# Shaping a minibinder against a ClpS domain

A tyrosine sits where a helix gives way to a proline-rich loop on the target, a ClpS adaptor core domain-containing protein from Verrucomicrobiota. Its aromatic ring is the landmark of the site explored here with a 63-residue minibinder.

Target sequence: MIPPADIRCATAPVRPRQPRVAPHQPRVQPLTAPPALEPPWHVILLDDSVHSFDYVIEMLNVIFGHSPDLGKRMADEVNEKGRVIVATVHKELAELRQQQIEEYGPDPRVPECKVSMRATIECSE

Starting binder: LRPLSGFSEAEYEEYMRYLAFLTRLYRRIARLFAGNREAYREAMRAFRRARQEVYREIRRRRQ

Backbone model:
Amino acid sequence: MIPPADIRCATAPVRPRQPRVAPHQPRVQPLTAPPALEPPWHVILLDDSVHSFDYVIEMLNVIFGHSPDLGKRMADEVNEKGRVIVATVHKELAELRQQQIEEYGPDPRVPECKVSMRATIECSE
Amino acid sequence: LRPLSGFSEAEYEEYMRYLAFLTRLYRRIARLFAGNREAYREAMRAFRRARQEVYREIRRRRQ
């Protein structure tokens, strides 16, 4: 018996993915890539001094569907830490979410606000 | 962030209900113009204007 070829964790091992083996369920997956094959990306909201807490709660609800309670916790975190992860998704969606944040518009509650908030994305690995 | 709160809980819930409706309408409009960046930007401008008008109307009722 030669080396244990089945211990290679590198990409493209010849064996199929085990978690999808949940064999109690027939699946049709060839047309959709499992999310676990693509590295997830964080969408990160950045703090500023021109947008209100209510703006963040509203925006996260509109763009991400986050509840007001979750949006408040995220607003608290970005206010305290300067940044907060608001979602973790595949790269193409993360790029779209970043663009949506940066095009959401000024805060009508703050008369001097003339800009959107800013976001960045980063690979979670 | 600015620590502003201009709404009671009931006013905030009403605002968020209107915003949810506007979001569904905006998404329908954006799908009709799928792949057209100009139409997407116009839909987003219309959404932002409508959002501002809803905000102003709810604030106006407080008087």
């Amino acid at each position: 018996m030669i080396p244990p070829a089945d211990i290679r964790c590198a990409t493209a091992p010849v064996r199929p993915r085990q978690p999808r083996v949940a064999p109690h369920q027939p699946r049709v997956q060839p047309l959709t890539a499992p999310p676990a094959l693509e590295p997830p990306w964080h969408v990160i909201l950045l703090d500023d001094s021109v947008h209100s807490f209510d703006y963040v709660i509203e925006m996260l609800n509109v763009i991400f569907g986050h509840s007001p309670d979750l949006g408040k916790r995220m607003a608290d975190e970005v206010n305290e830490k300067g940044r907060v992860i608001v979602a973790t998704v595949h790269k193409e969606l993360a790029e779209l979410r970043q663009q949506q944040i940066e095009e959401y518009g000024p805060d009508p509650r703050v008369p001097e606000c003339k800009v959107s908030m800013r976001a960045t994305i980063e690979c979670s690995e | 962030l600015r620590p502003l709160s201009g709404f009671s809980e009931a006013e905030y819930e009403e605002y968020m209900r209107y915003l949810a409706f506007l979001t569904r309408l905006y998404r329908r409009i954006a799908r009709l113009f799928a792949g057209n960046r100009e139409a997407y930007r116009e839909a987003m401008r219309a959404f932002r204007r409508a959002r501002q008008e809803v905000y102003r109307e709810i604030r106006r009722r407080r008087q």

Every complex of target and binder was modelled, so the structures and binding outcomes are predictions, not measurements. Each design was compared with the reference, the best design up to that point, beginning with the starting binder. Residues belong to the binder unless assigned to the target.

## 1. Leucine in place of Arg2

Arg2 lay in the binder's opening loop, with no assignable contacts because the starting design could not be placed reliably on the target. Predicted binding was about the same with leucine. Exchanging a charge for a hydrophobic side chain left the placement uncertain, and the mutation was dropped.

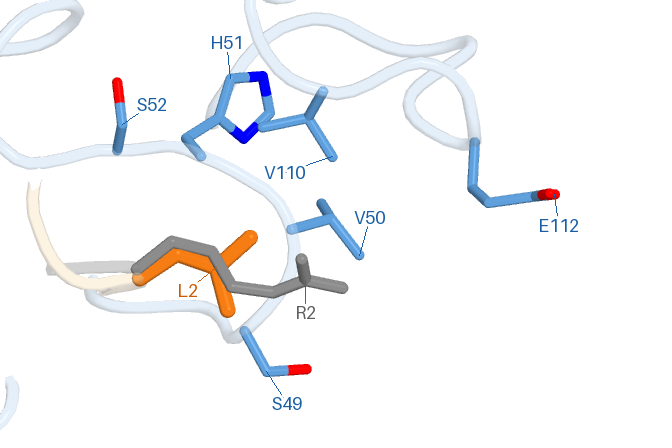
Leucine (orange) in place of Arg2 (gray), with target residues including Ser49, His51 and Glu112 in blue. In every panel, a dashed line is a polar contact in that particular model; only those that persist from model to model count as bonds in the text.

## 2. Glutamate in place of Leu19

Leu19, in the first helix, likewise had no dependable partners. An acidic side chain here was predicted to leave binding essentially unchanged. The complex remained too uncertain for a chemical explanation, and the starting binder stayed the reference.

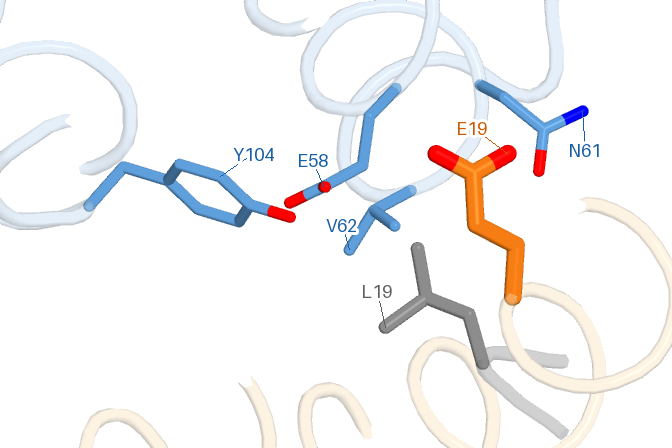
Glutamate in place of Leu19, with target Glu58, Asn61, Val62 and Tyr104.

## 3. Alanine in place of Arg61

Arg61 sat near the end of the second helix, its contacts also unknown. Alanine was predicted to strengthen binding, and this design became the reference.

The binder now took a credible position, although Ala61 made no lasting contact with the target. Alanine favors helices and may have eased repulsion in an arginine-rich stretch, but the contacts do not explain the gain.

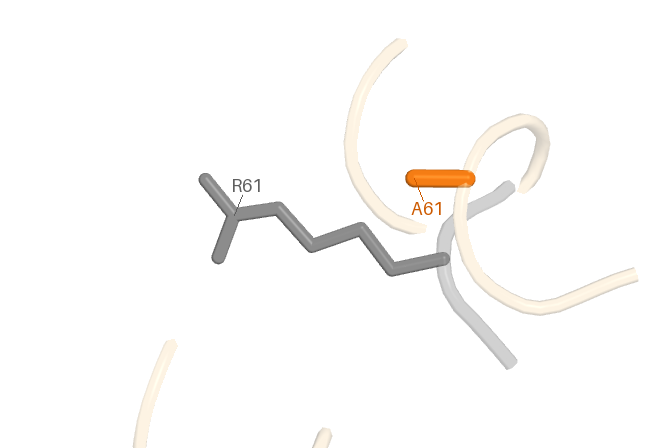
Alanine in place of Arg61, with no target residue near enough to draw.

## 4. Phenylalanine in place of Tyr26, asparagine in place of Arg48

In the first helix, Tyr26 lay against target Val62, Ile63 and Gln100, hydrogen-bonding to the last. In the second, Arg48 rested on target Tyr104 and bonded to the backbone of target Glu103. Together the mutations were predicted to strengthen binding greatly, and both were carried forward.

Phe26 kept the same neighbors without the hydrogen bond, while Asn48 bonded to the backbone of target Tyr104. Leu22 also reached target Val62, and Tyr40 and Arg41 met target Glu103. A less polar ring and a shorter side chain may have let the helices settle closer, though this design could not separate their contributions.

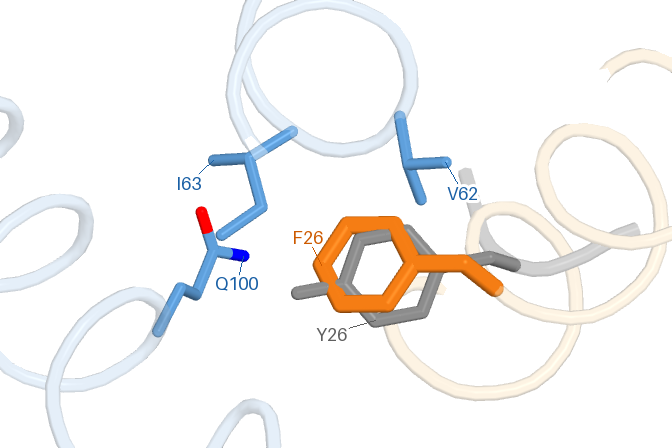
Phenylalanine in place of Tyr26, with target Val62, Ile63 and Gln100.

## 5. Leucine in place of Phe26

The ring of Phe26 spanned target Val62, Ile63 and Gln100. Leucine was predicted to weaken binding sharply, so phenylalanine stayed.

Leu26 only grazed target Val62. Nearby, Tyr18 lost its hydrogen bond to target Glu58, and Leu22 left target Glu58 and Val62. Hydrophobicity alone seemed insufficient: this patch probably needed the reach and breadth of a ring.

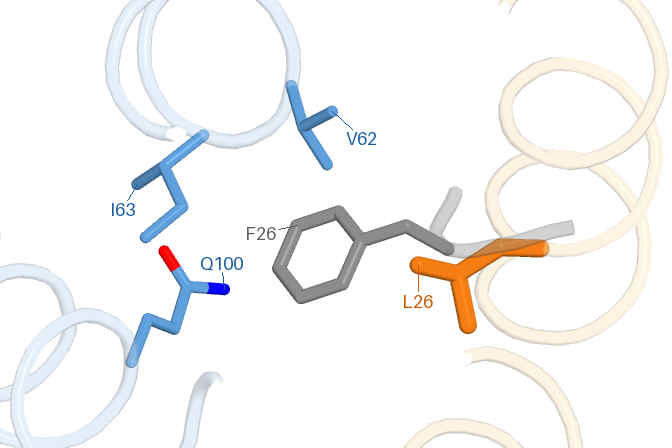
Leucine in place of Phe26, with target Val62, Ile63 and Gln100.

## 6. Arginine in place of Asn48

Asn48 hydrogen-bonded to the backbone of target Tyr104. Restoring arginine while keeping Phe26 was predicted to weaken binding greatly, and asparagine was retained.

Arginine bonded to the backbone of target Glu103 again and lay across target Tyr104 and Gly105, while the same Tyr18 and Leu22 contacts disappeared. This reversal showed that Asn48 mattered alongside Phe26, perhaps because its short amide suited the spacing to the target's loop.

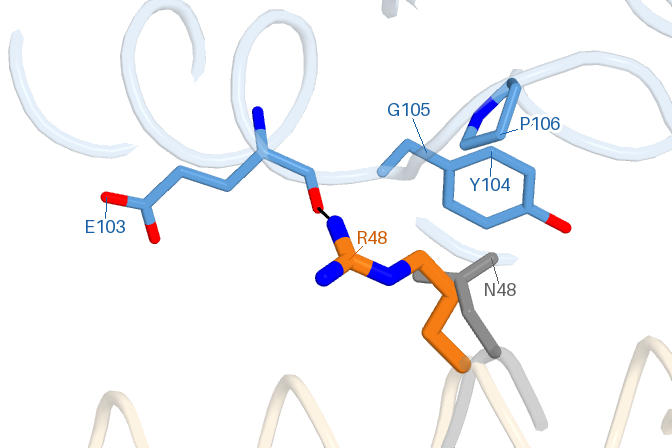
Arginine in place of Asn48, with target Glu103, Tyr104, Gly105 and Pro106.

## 7. Tyrosine in place of Leu4

From the opening loop, Leu4 touched target Phe53 and Asp54. Tyrosine made little difference to predicted binding and was not kept. It preserved both contacts and also reached target Ile57, suggesting that extra coverage in this spot was worth little.

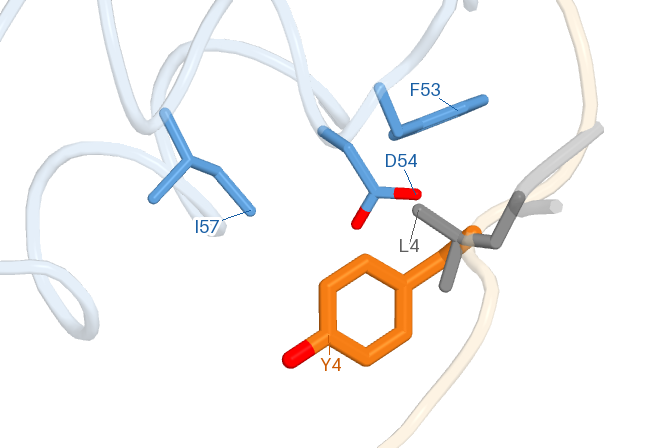
Tyrosine in place of Leu4, with target Phe53, Asp54 and Ile57.

## 8. Tryptophan in place of Tyr55

Tyr55, in the second helix, leaned on target Pro108 and Arg109. With tryptophan, binding was predicted to stay about level, and the reference stood. The larger ring kept both partners, and Arg59 gained a hydrogen bond to the backbone of target Pro108. More aromatic surface apparently offered no net benefit.

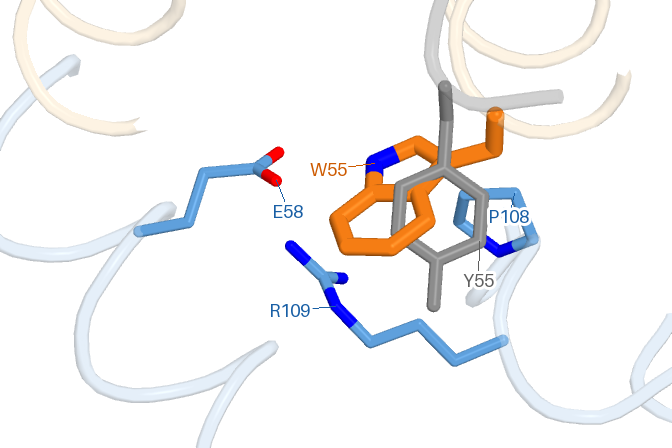
Tryptophan in place of Tyr55, with target Glu58, Pro108 and Arg109.

## 9. Alanine in place of Glu42

Glu42, also in the second helix, had no consistent partner on the target. Alanine was predicted to weaken binding substantially and was discarded.

Ala42 had no such partner either. Tyr15 engaged target Glu58, while Tyr18 lost its bond there and Leu22 came away from target Glu58 and Val62. Glutamate may have balanced the binder's nearby arginines, but no direct contact explains the loss.

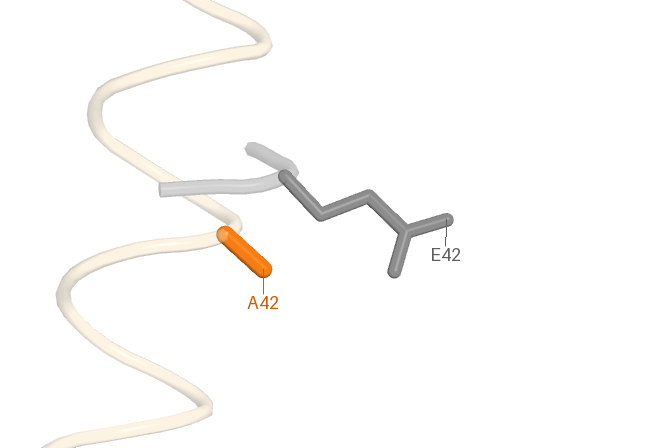
Alanine in place of Glu42, with no target residue close enough to show.

## 10. Tyrosine in place of Arg2

In this reference, Arg2 formed a salt bridge with target Glu112, touched target His51 and Val110, and hydrogen-bonded to the target backbone at Ser49, His51 and Phe53. The mutation was predicted to weaken binding greatly, so arginine remained.

Tyrosine lay against target Val50, His51 and Val110, but of those polar links it kept only the backbone bond to target His51. The binder shifted, losing contacts at Tyr18 and Leu22. Removing the charge pair plausibly contributed.

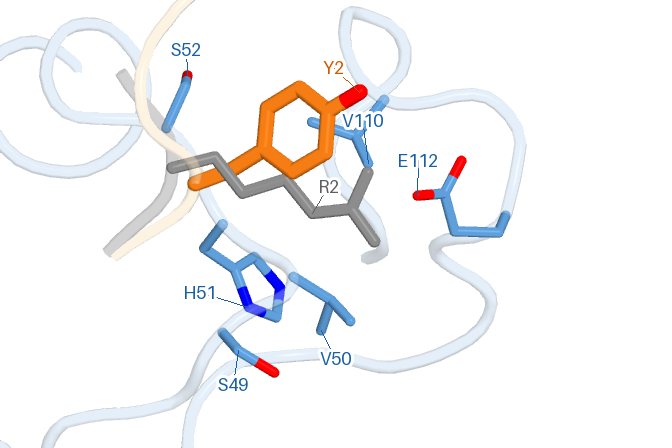
Tyrosine in place of Arg2, with target Ser49, Val50, His51, Val110 and Glu112.

## 11. Isoleucine in place of Leu1

At the binder's tip, Leu1 nestled among target Phe53, Val56, Ala75, Val78 and Asn79, its backbone bonding to target Asp47, Asp48 and Asn79. Isoleucine was predicted to weaken binding severely and was set aside.

Ile1 kept the hydrogen bonds and traded target Val78 for His51, while Tyr18 and Leu22 again lost contacts. Branching nearer the backbone may have altered how the binder sat, though so small a local change hardly explains the result.

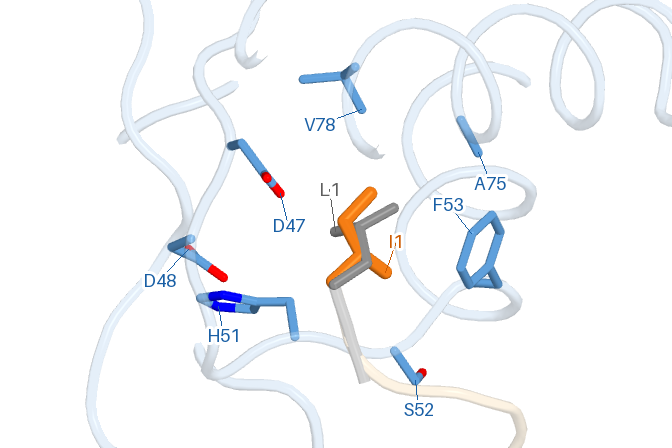
Isoleucine in place of Leu1, with target Asp47, Asp48, His51, Phe53 and Val78.

## 12. Asparagine in place of Tyr55

Tyr55 still rested on target Pro108 and Arg109. The small amide was predicted to strengthen binding, making this design the new reference.

Asn55 touched only target Pro108, but Arg51, one helical turn away, now lay against target Glu58 and Pro108. Since tryptophan had changed little, a reasonable inference is that either ring crowded Arg51, whereas asparagine gave it room.

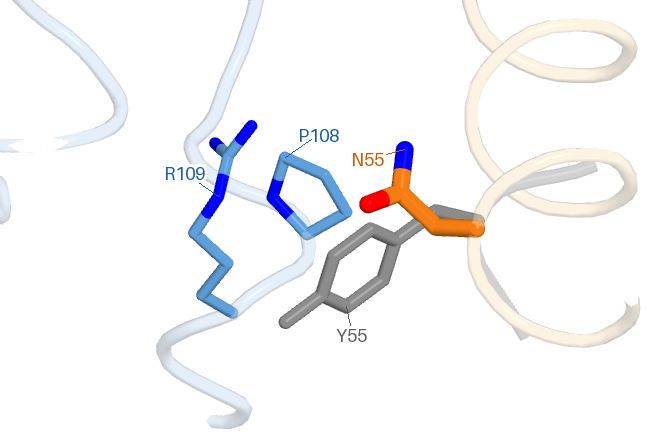
Asparagine in place of Tyr55, with target Pro108 and Arg109.

## 13. Isoleucine in place of Arg2, arginine in place of Pro3

In the updated reference, neither of these loop residues held a steady contact with the target. Changing both was predicted to weaken binding greatly, and neither mutation was kept.

Ile2 met target Ser49, Val50 and Val110 and made backbone bonds with target His51 and Phe53, while Arg3 touched that phenylalanine. The binder moved, separating Tyr18 from target Glu58 and Leu19 from target Asn61. The loop may have gained its hold at the first helix's expense, but neither mutation can be singled out.

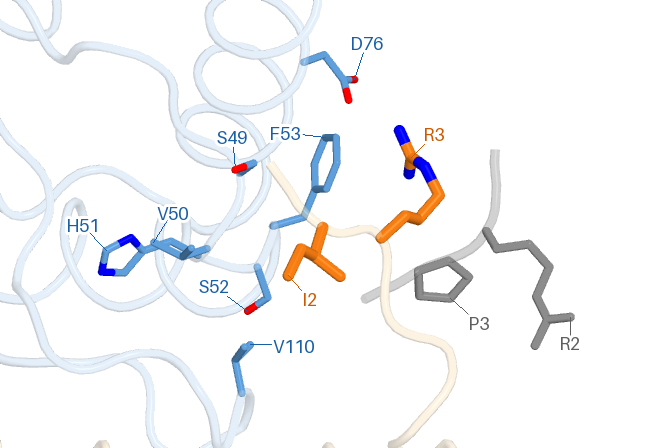
Isoleucine and arginine in place of Arg2 and Pro3, with the old binder overlaid on the new pose beside target Ser49, His51, Phe53 and Val110.

## 14. Glutamate in place of Arg51

From the second helix, Arg51 formed a salt bridge with target Glu58, lay against target Tyr104 and Pro108, and bonded to the backbone of target Pro106. It also sat near the like charge of target Arg109. Reversing its charge was predicted to weaken binding drastically, and the reference was unchanged.

The binder could no longer be placed reliably. Glutamate probably repelled target Glu58, and its side chain could not donate arginine's hydrogen bond.

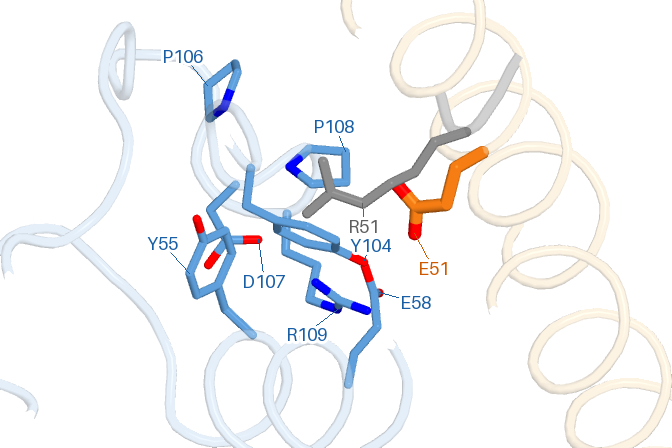
Glutamate in place of Arg51, overlaid on the earlier pose with target Glu58, Tyr104, Pro106, Pro108 and Arg109.

## 15. Isoleucine in place of Arg2, alanine in place of Glu42

Neither Arg2 in the loop nor Glu42 in the second helix consistently touched the target. The pair of mutations was predicted to weaken binding sharply and was dropped.

No dependable complex emerged, so contacts offer no explanation. Ala42 had been harmful alone in an earlier reference, making it a suspect, but Ile2 was never tested by itself.

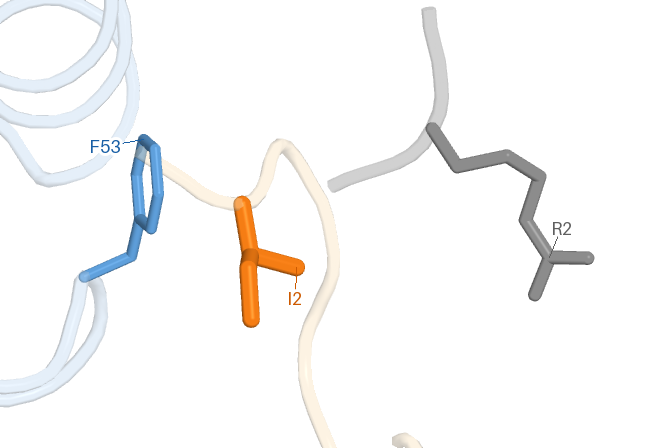
Isoleucine in place of Arg2, overlaid on the earlier pose with target Phe53.

## 16. Arginine in place of Phe33

Phe33 lay late in the first helix, without a regular target partner. Arginine was predicted to weaken binding greatly, so phenylalanine stayed.

Arg33 found no partner either, yet the binder shifted, taking Tyr18 off target Glu58 and Leu19 off target Asn61. The effect seemed indirect, and the ring may have helped hold the binder's two helices together.

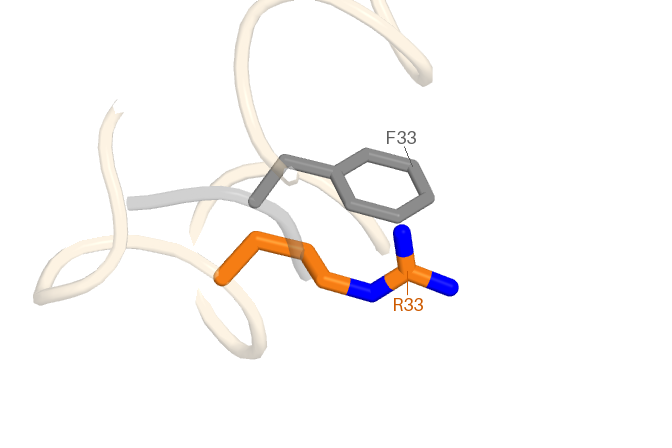
Arginine in place of Phe33, with no target residue within drawing distance.

## 17. Valine in place of Thr23

Thr23, midway along the first helix, only brushed target Asn61 and Val62. Predicted binding held about steady with valine, which was not adopted. Replacing the hydroxyl with a methyl group gave firmer contact with target Val62, apparently too small a gain to matter.

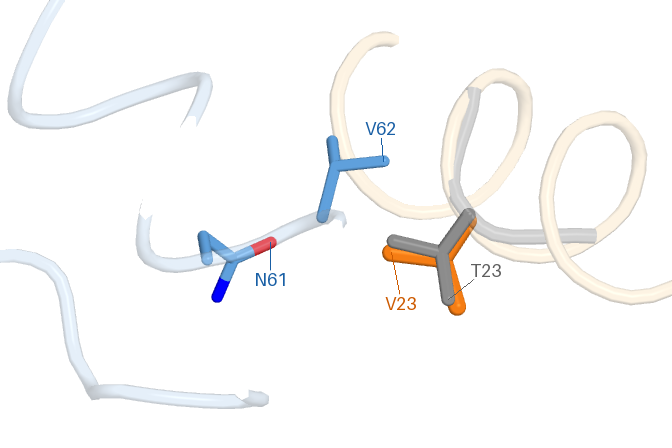
Valine in place of Thr23, with target Asn61 and Val62.

## 18. Serine in place of Arg51

Arg51 linked target Glu58 to the target's loop at Tyr104, Pro106 and Pro108. Serine was predicted to weaken binding greatly and was rejected.

Ser51 scarcely reached target Val62 and Tyr104, the salt bridge and backbone bond were gone, and Leu22 left target Val62. Because a neutral residue also fared badly, the loss with glutamate probably reflected arginine's missing interactions as well as repulsion.

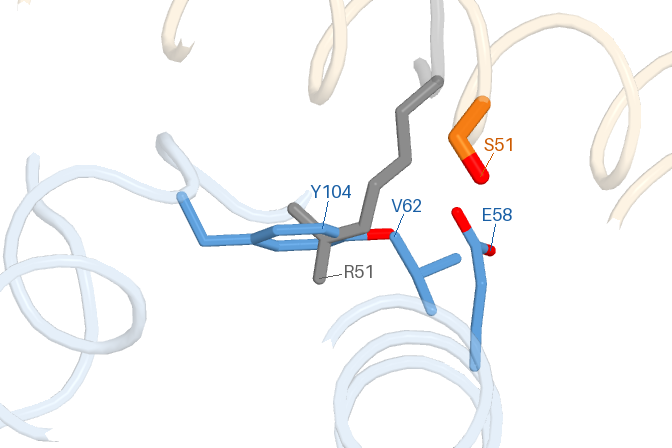
Serine in place of Arg51, with the old binder overlaid on the new pose beside target Glu58, Val62 and Tyr104.

## What this target wants from a binder

Design 12 was the best overall. Its mutations to Phe26, Asn48, Asn55 and Ala61 were together predicted to strengthen binding greatly over the start, and its interface was modelled with confidence.

Final binder: LRPLSGFSEAEYEEYMRYLAFLTRLFRRIARLFAGNREAYREAMRAFNRARQEVNREIRRARQ

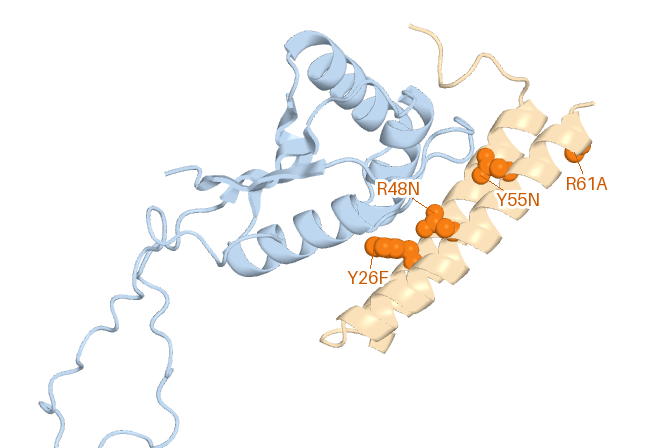
The final complex, with the target pale blue, the binder pale orange and side chains that differ from the start as orange spheres.

On the first helix, the predictions favored an aromatic ring at position 26 against target Val62, Ile63 and Gln100. Leu19 and Leu22 extended the packing along the target's helix, and Tyr18 hydrogen-bonded to target Glu58. Lost contacts at Tyr18 and Leu22 were a recurring feature of designs predicted to bind more weakly.

On the second helix, they favored a short amide at position 48 for the backbone of target Tyr104, a long, positive arginine at 51 between target Glu58 and the target's loop, and a compact asparagine over a ring at 55. Met44 and Phe47 covered target Tyr104, while Tyr40 and Arg41 engaged target Glu103, the latter through a salt bridge.

Extra bulk at positions 4 and 55, or a more hydrophobic residue at 23, brought no predicted benefit. The predictions argued against leucine at 26, arginine at 48 and a short or acidic residue at 51. They also favored preserving the tip of the opening loop, Phe33 and Glu42, even though none of these belonged to the final interface.